# Reshaping a helical binder around a methionine-centred patch

A methionine on one of the target's helices stood out in this site: a long, flexible, greasy side chain touched by several binder residues at once. Around it lay a mostly nonpolar surface with a few acidic and hydroxyl-bearing residues. The target was an Excalibur calcium-binding domain-containing protein from Agrobacterium vitis, and the sequence shown may be only one domain of it. The binder was a 94-residue minibinder built from helices.

No binding was measured for anything described here; every structure and every effect is a computed prediction.

Target sequence: MALYFTALTMLPLVSCANVPASEHITAANMVETIPTETLWSMLSAASSDFEMRPVEAELVSRGSMVNGTEYVGRRTASSVGTRMFARAPNQPSGLNCSNFASPAAAQRYFLLAGGPTRDVDGLDRDGDGFACEFGNVIRQNSLRFSANSSKRKTHAEVEPSGCYVGPRGGTYTITASGRKNYGGC

Starting binder sequence: VDERILRIVELLAELYPPRRGEIEKYAEAYRENGDLRGLVEFLRKNFDEIKAYFRENPKAREELRREVEEYVRKVKVISPAKFSLLVVLMAIAA

Modelled complex:
């Protein structure tokens, strides 16, 4: 009976790691019922990744990437690739990222399965809270809107095209379907 | 304070008699101080107990769910404390 609460005290370094998996699941379900305009208002007012993660996944899945001065990734892109959640070093994956129709679909599935706290399917092995290629979506959208300031457009002709470097050093772009295009750079 | 949130918290107290007094104290704290964090922590701490009660009381569960969902659909801005409360209430009423 009292044993269920002791596990939460073992992760003092990351405050969002204290949110139970059931709340991550519920948040992901709840945002599905919220109008797009309200989701943008929530994103602007959000104070933690617990709020921002499900809202951004839902907005991207709706194709709503920007609203006025607010955009997907404005506050979350800096955490892409930063470990925030503990992971078992040899956790096997039951699913392949290529099996999802889009990075947003993978992120939604990940959240609905209890991520990022549990990552039961191994979709976020580096523990940054972004399943599969969703971190790249976040980063690319942030680059698009932060780098699209009119102050410097004539100087940044190539870099804002979303060119990425893979684990083996190859360069690529991300298509609308979320696949890597190594011929795009 | 948001009177709709206060009404939902007071409804929770009525629908969950085993902890009614404790929940009413949190409703009063919200009324006086605007603080929802204590209530969220209380609900998280007692989640399994409360969830089991609403599993066995489906009319109360549906009434709680309906009121929370109606609030979420109408509200234009959801603060962090309200989001946490609404999430835990929806988890209880799922």
């Amino acid at each position: 009976m009292a044993l269920y609460f002791t596990a939460l005290t073992m992760l003092p370094l990351v405050s969002c790691a204290n949110v139970p998996a059931s709340e991550h699941i519920t948040a992901a379900n709840m945002v599905e019922t919220i109008p797009t305009e309200t989701l943008w208002s929530m994103l602007s007012a959000a104070s933690s990744d617990f709020e921002m993660r499900p809202v951004e996944a839902e907005l991207v899945s709706r194709g709503s990437m920007v609203n006025g001065t607010e955009y997907v990734g404005r506050r979350t892109a800096s955490s892409v690739g930063t470990r925030m959640f503990a992971r078992a070093p040899n956790q096997p994956s039951g699913l392949n990222c290529s099996n999802f129709a889009s990075p947003a679909a993978a992120q939604r599935y990940f959240l609905l399965a209890g991520g990022p706290t549990r990552d039961v399917d191994g979709l976020d092995r580096d523990g940054d809270g972004f399943a599969c290629e969703f971190g790249n979506v976040i980063r690319q959208n942030s680059l698009r809107f932060s780098a699209n300031s009119s102050k410097r457009k004539t100087h940044a002709e190539v870099e804002p095209s979303g060119c990425y470097v893979g684990p083996r050093g190859g360069t690529y772009t991300i298509t609308a379907s979320g696949r890597k295009n190594y011929g795009g750079c | 304070v948001d009177e709709r949130i206060l009404r939902i918290v007071e409804l929770l107290a009525e629908l969950y008699p085993p902890r009614r007094g404790e929940i009413e104290k949190y409703a009063e704290a919200y009324r006086e101080n605007g603080d929802l964090r204590g209530l969220v922590e209380f609900l998280r701490k007692n989640f399994d107990e409360i969830k089991a009660y609403f599993r066995e009381n489906p009319k109360a569960r549906e009434e709680l769910r309906r009121e929370v969902e109606e609030y979420v659909r109408k509200v234009k801005v959801i603060s962090p404390a309200k989001f946490s409360l609404l999430v835990v209430l929806m988890a209880i009423a799922a």

The methionine was the target's M30. In the starting model, the binder's V72, F83, L86 and V87 all packed against it. F83 also reached the target's A27, M42, F50 and E51, while V87 covered E23, T26, A27 and F50. At the edges, the binder's R44 paired with the target's E23, I78 met M42, P80 lay against S47 and E51, and M90 and A91 touched T26. V88 added a contact with E23.

Each mutant below was compared with the baseline, meaning the best design so far. An edit was carried forward only if its mutant was predicted to be better.

## R44->K

R44 sat on the binder's third helix, where it packed against the target's E23 and formed a salt bridge with it. The edit kept the positive charge but replaced arginine's broad, flat end group with lysine's single amine.

Logged R44->K. Predicted affinity for the target: much worsened. The baseline stayed as it was. The model gave no trustworthy placement for K44, so its new contacts could not be read. Positive charge alone was apparently not enough here; arginine's larger end group may have suited E23 better.

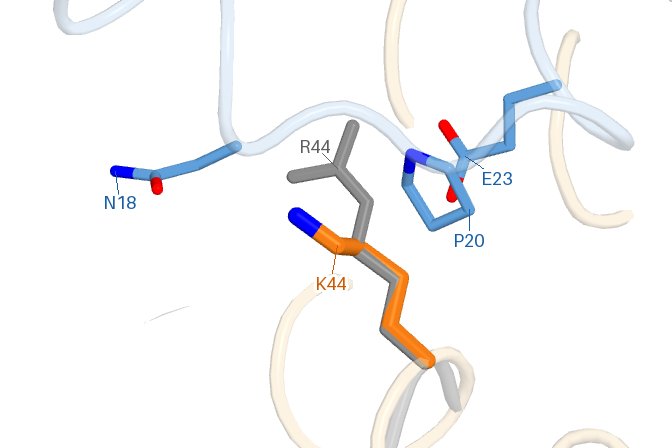
The R44->K edit laid onto the earlier design's pose, with the old side chain in gray, the new one in orange and the target's N18, P20 and E23 in blue. Only one of the repeated predictions is pictured each time, with dashes for its possible hydrogen bonds; the description keeps to bonds found in a majority of the models.

## D48->A

D48 lay on the same helix as R44, but had no steady contact with the target. The edit removed its negative charge and left a small methyl group.

With D48->A in place, the binder was predicted to underperform the baseline by a wide margin, and D48 was kept. The position of A48 could not be modelled with confidence. The contacts do not explain the loss. Aspartate may have mattered within the binder itself, but nothing here tests that.

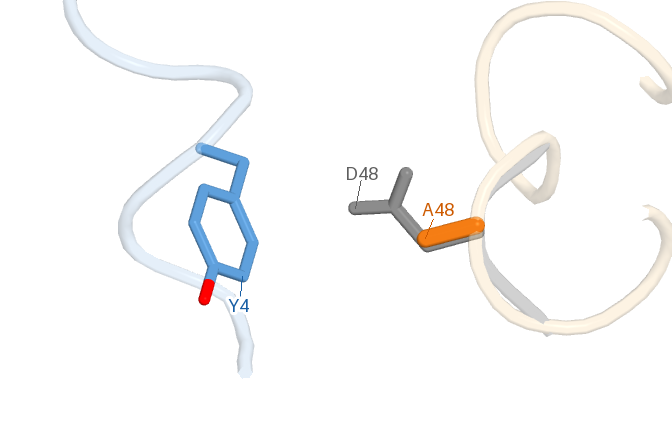
The D48->A edit laid onto the earlier design's pose, with the target's Y4.

## F83->I

F83, on the fifth helix, packed against the target's A27, M30, M42, F50 and E51. The edit exchanged its aromatic ring for a smaller, branched side chain that was still greasy.

The complex formed by the target and the binder bearing F83->I was predicted to be far looser than with the baseline, so F83 remained. No reliable arrangement emerged for I83. A plausible reason is size: isoleucine is nonpolar too, but it has less surface to spread across this group of residues.

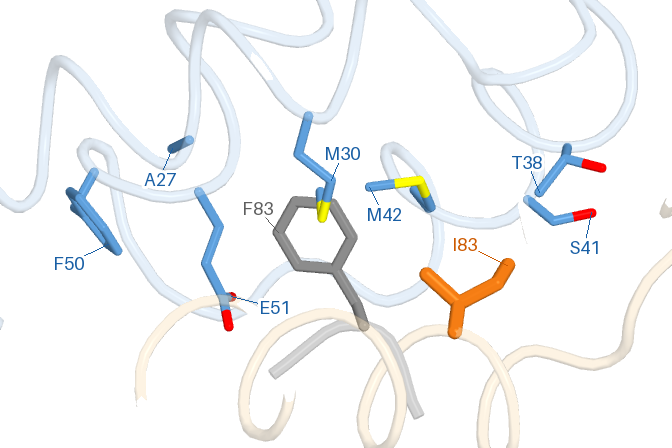
The F83->I edit, with the target's A27, M30, T38, S41, M42, F50 and E51.

## M90->F

M90 sat further along the fifth helix and packed against the target's T26. The edit replaced a flexible, sulfur-containing chain with a rigid aromatic ring.

Logged M90->F. Predicted affinity for the target: improved. F90 was carried forward into the baseline. It kept the contact with T26 and added one with M30, and the backbone of the binder's V75 gained an H-bond to the target's T38. The wider nonpolar contact probably helped, though the share owed to the new H-bond is unknown.

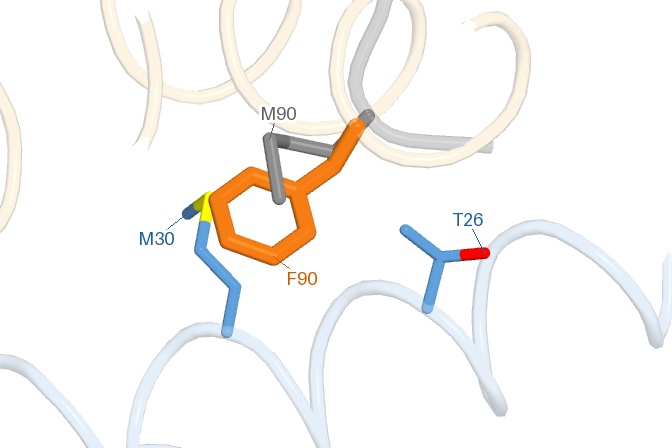
The M90->F edit, with the target's T26 and M30.

## A91->F

A91, next to F90 in the chain, also packed against the target's T26. The edit put a large ring where there had been only a methyl group.

With A91->F in place, the binder was predicted to fall far short of the baseline, and A91 was retained. The model could not settle F91 convincingly against the target. The likeliest reason is bulk: a position that accommodated alanine may have had no room for phenylalanine.

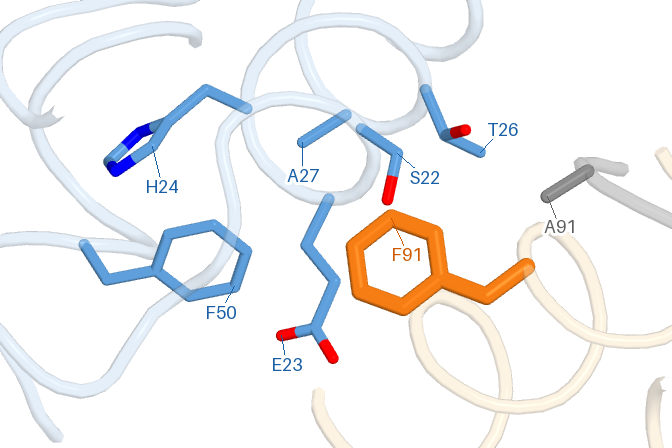
The A91->F edit, with the target's S22, E23, H24, T26, A27 and F50.

## F83->R

This edit returned to F83, which still packed against the target's A27, M30, M42, F50 and E51. It replaced the ring with a long, positively charged side chain.

The complex formed by the target and the binder bearing F83->R was predicted to be much looser than with the baseline, which did not change. R83 had no dependable modelled position. Arginine is long enough to reach, and E51 is acidic, but a charge among mostly nonpolar neighbours was probably costly.

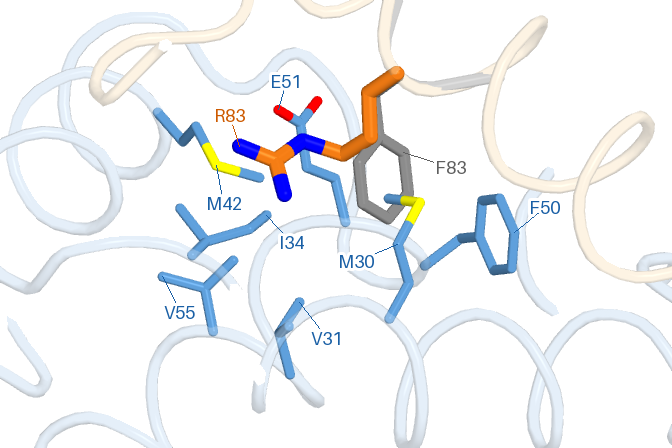
The F83->R edit laid onto the earlier design's pose, with the target's M30, V31, I34, M42, F50, E51 and V55.

## A81->S

A81 lay on the fifth helix between P80 and F83, without a steady target contact of its own. The edit added a single hydroxyl group.

Logged A81->S. Predicted affinity for the target: worsened. A81 stayed in the baseline. S81 made no steady target contact either, so the interface offers no explanation for the drop.

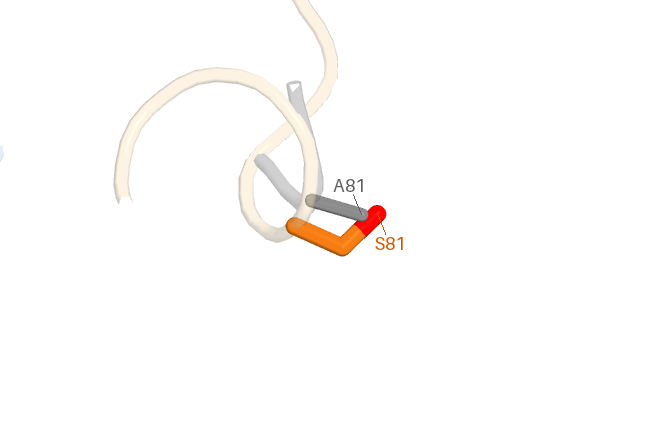
The A81->S edit, with no target residue close enough to be drawn.

## P80->T

P80 stood near the start of the fifth helix. In the baseline it packed against the target's A45, A46 and S47. The edit swapped a rigid, nonpolar ring for a side chain with a hydroxyl group.

With P80->T in place, the binder was predicted to underperform the baseline, and P80 was kept. T80 still packed against S47, and its side chain formed H-bonds with S47, including its backbone, and with E51. The packing on A45 and A46 was gone. The new polar contacts may not have made up for that lost nonpolar contact.

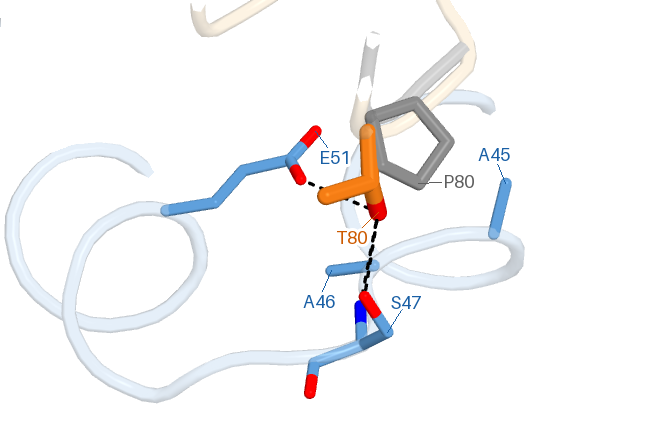
The P80->T edit, with the target's A45, A46, S47 and E51.

## F83->I, with F90 in the baseline

The isoleucine edit was tried again, now with F90 present. F83 had the same partners as before: the target's A27, M30, M42, F50 and E51.

The complex formed by the target and the binder bearing F83->I was again predicted to be far looser than with the baseline, and F83 stayed. Once more, I83 lacked a credible placement. The improved neighbour at position 90 evidently did not compensate for the smaller side chain, which fits the earlier inference about size.

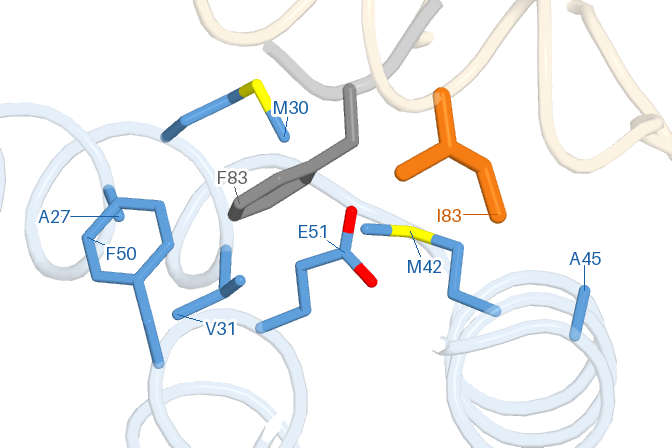
The second F83->I edit, with the target's A27, M30, V31, M42, A45, F50 and E51.

## F90->D

F90 packed against the target's T26 and M30. The edit replaced its ring with a short, negatively charged side chain.

Logged F90->D. Predicted affinity for the target: much worsened. The baseline kept F90. No contacts could be assigned to D90 with confidence. Aspartate is small and charged, so it was probably a poor substitute for nonpolar contact with M30.

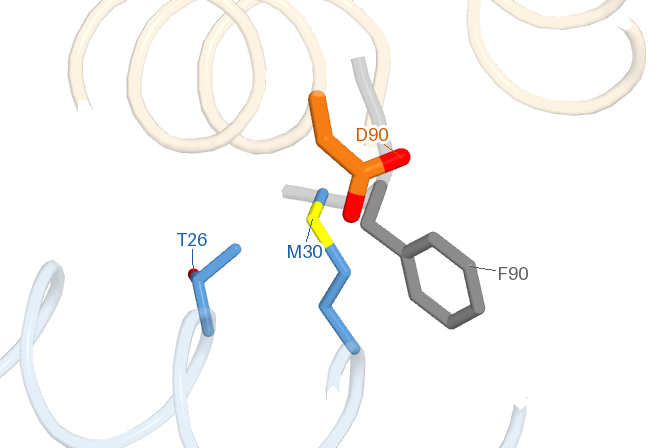
The F90->D edit, with the target's T26 and M30.

## F83->H

F83 still covered the target's A27, M30, M42, F50 and E51. The edit kept an aromatic ring, but a smaller and more polar one.

With F83->H in place, the binder was predicted to do far worse than the baseline, so F83 held its place. The modelled position of H83 was too uncertain to interpret. Aromaticity alone seemingly did not suffice; the ring probably also had to be large and nonpolar.

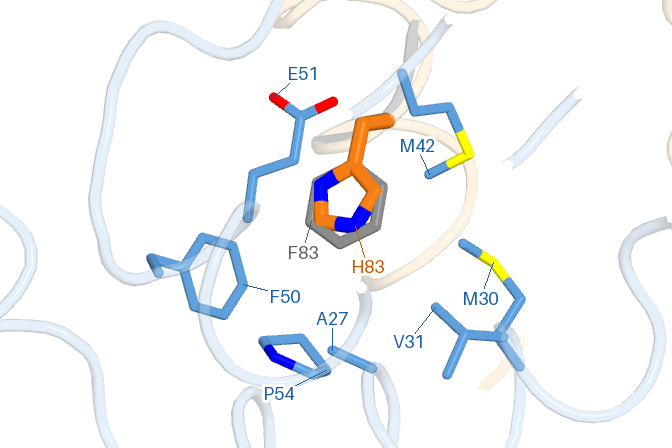
The F83->H edit laid onto the earlier design's pose, with the target's A27, M30, V31, M42, F50, E51 and P54.

## V75->A

V75 sat in the loop before the fifth helix, where its backbone formed an H-bond to the target's T38. The edit trimmed the side chain to a methyl group.

The complex formed by the target and the binder bearing V75->A was predicted to be tighter than with the baseline, and A75 was carried forward. The backbone of A75 kept the H-bond to T38. Since the recorded contact was the same before and after, it does not account for the gain.

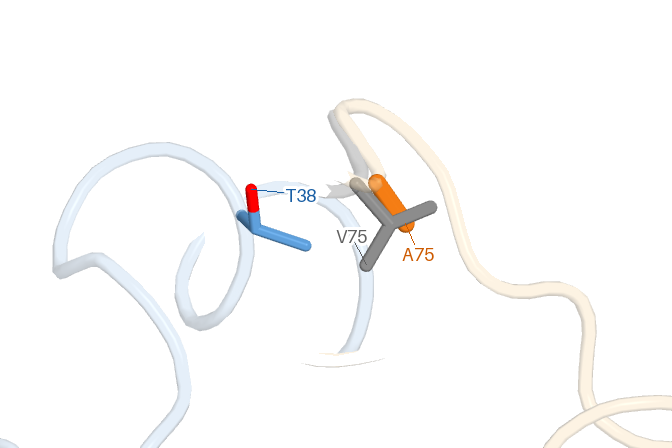
The V75->A edit, with the target's T38.

## L86->K

L86, on the fifth helix, packed against the target's M30. The edit replaced a compact nonpolar side chain with a long, positively charged one.

Logged L86->K. Predicted affinity for the target: much worsened. L86 remained in the baseline. K86 could not be placed reliably. A charged group was probably a poor partner for the nonpolar side chain of M30.

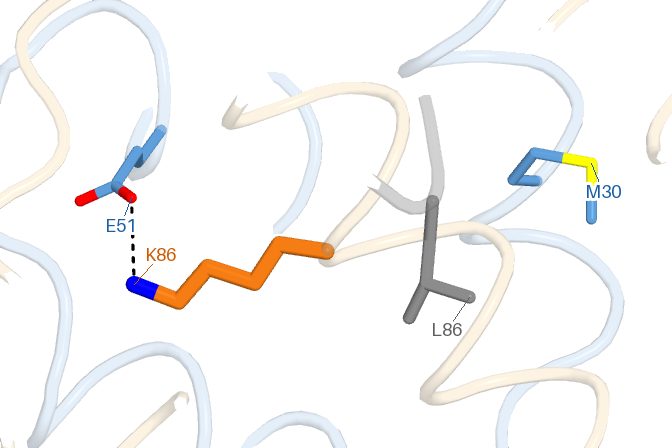
The L86->K edit, with the target's M30 and E51.

## I78->F

I78 lay in the loop before the fifth helix and packed against the target's T38 and M42. The edit replaced it with a larger, aromatic side chain.

With I78->F in place, the binder was predicted to underperform the baseline badly, and I78 was retained. F78 did not reach a convincing modelled position. Both side chains are nonpolar, so the larger size of phenylalanine is the more likely problem.

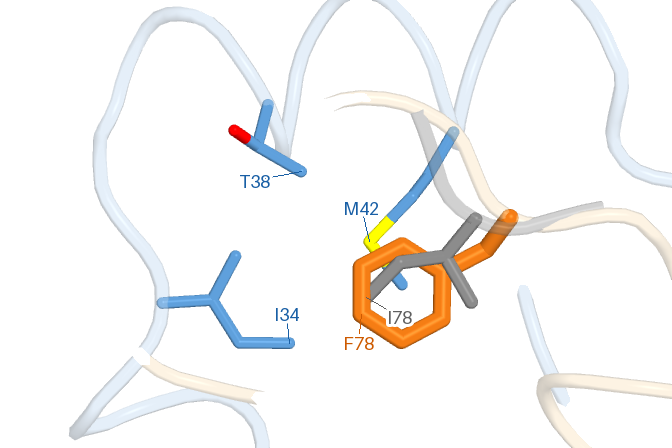
The I78->F edit laid onto the earlier design's pose, with the target's I34, T38 and M42.

## E69->D

E69 sat on the fourth helix and had no steady contact with the target. The edit shortened the side chain while keeping its negative charge.

The complex formed by the target and the binder bearing E69->D was predicted to be tighter than with the baseline, and D69 was carried forward. D69 itself still made no steady target contact. Elsewhere, the binder's R44 regained packing against the target's E23. That may have contributed, but the contacts do not show how a change at position 69 would have caused it.

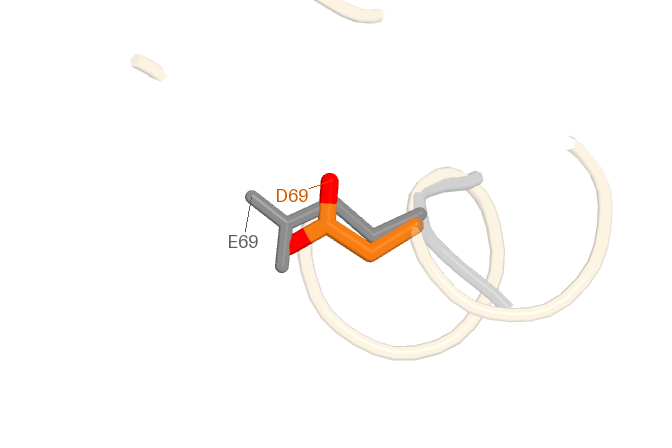
The E69->D edit, with no target residue close enough to be drawn.

## The final design

The best design overall was the E69->D mutant, which combined F90, A75 and D69. It was predicted to be far better than the starting binder.

Final binder sequence: VDERILRIVELLAELYPPRRGEIEKYAEAYRENGDLRGLVEFLRKNFDEIKAYFRENPKAREELRREVDEYVRKAKVISPAKFSLLVVLFAIAA

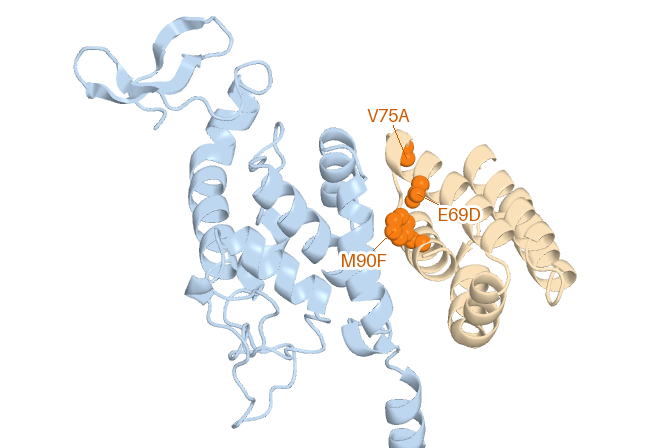
The whole final complex, with the target in pale blue, the binder in pale orange and the side chains that differ from the start as orange spheres.

## What this target wants from a binder

The predictions favor a nonpolar centre built around the target's M30. F83 was its most thoroughly tested part: isoleucine, arginine and histidine were all predicted to be much worse, which favors a large, nonpolar aromatic there. Position 90 also favored phenylalanine, over both methionine and aspartate. L86 should stay nonpolar, since lysine was strongly disfavored. V72 and V87 also touched M30, but neither was tested.

Around that centre, fit appeared to matter as much as greasiness. Phenylalanine was disfavored at both A91 and I78, so the predictions favor a small residue at 91 and isoleucine at 78. P80 was preferred to threonine, even though threonine gained H-bonds. At position 75, alanine was favored over valine, with the backbone H-bond to T38 preserved.

At the edge, the target's E23 favored arginine at position 44; lysine's matching charge was not enough. Away from direct contact, the predictions favored keeping D48 and A81 and having aspartate at 69, for reasons the interface does not reveal. The main things to avoid are charge facing M30, extra bulk at 78 or 91, and the assumption that residues without target contacts can be changed freely.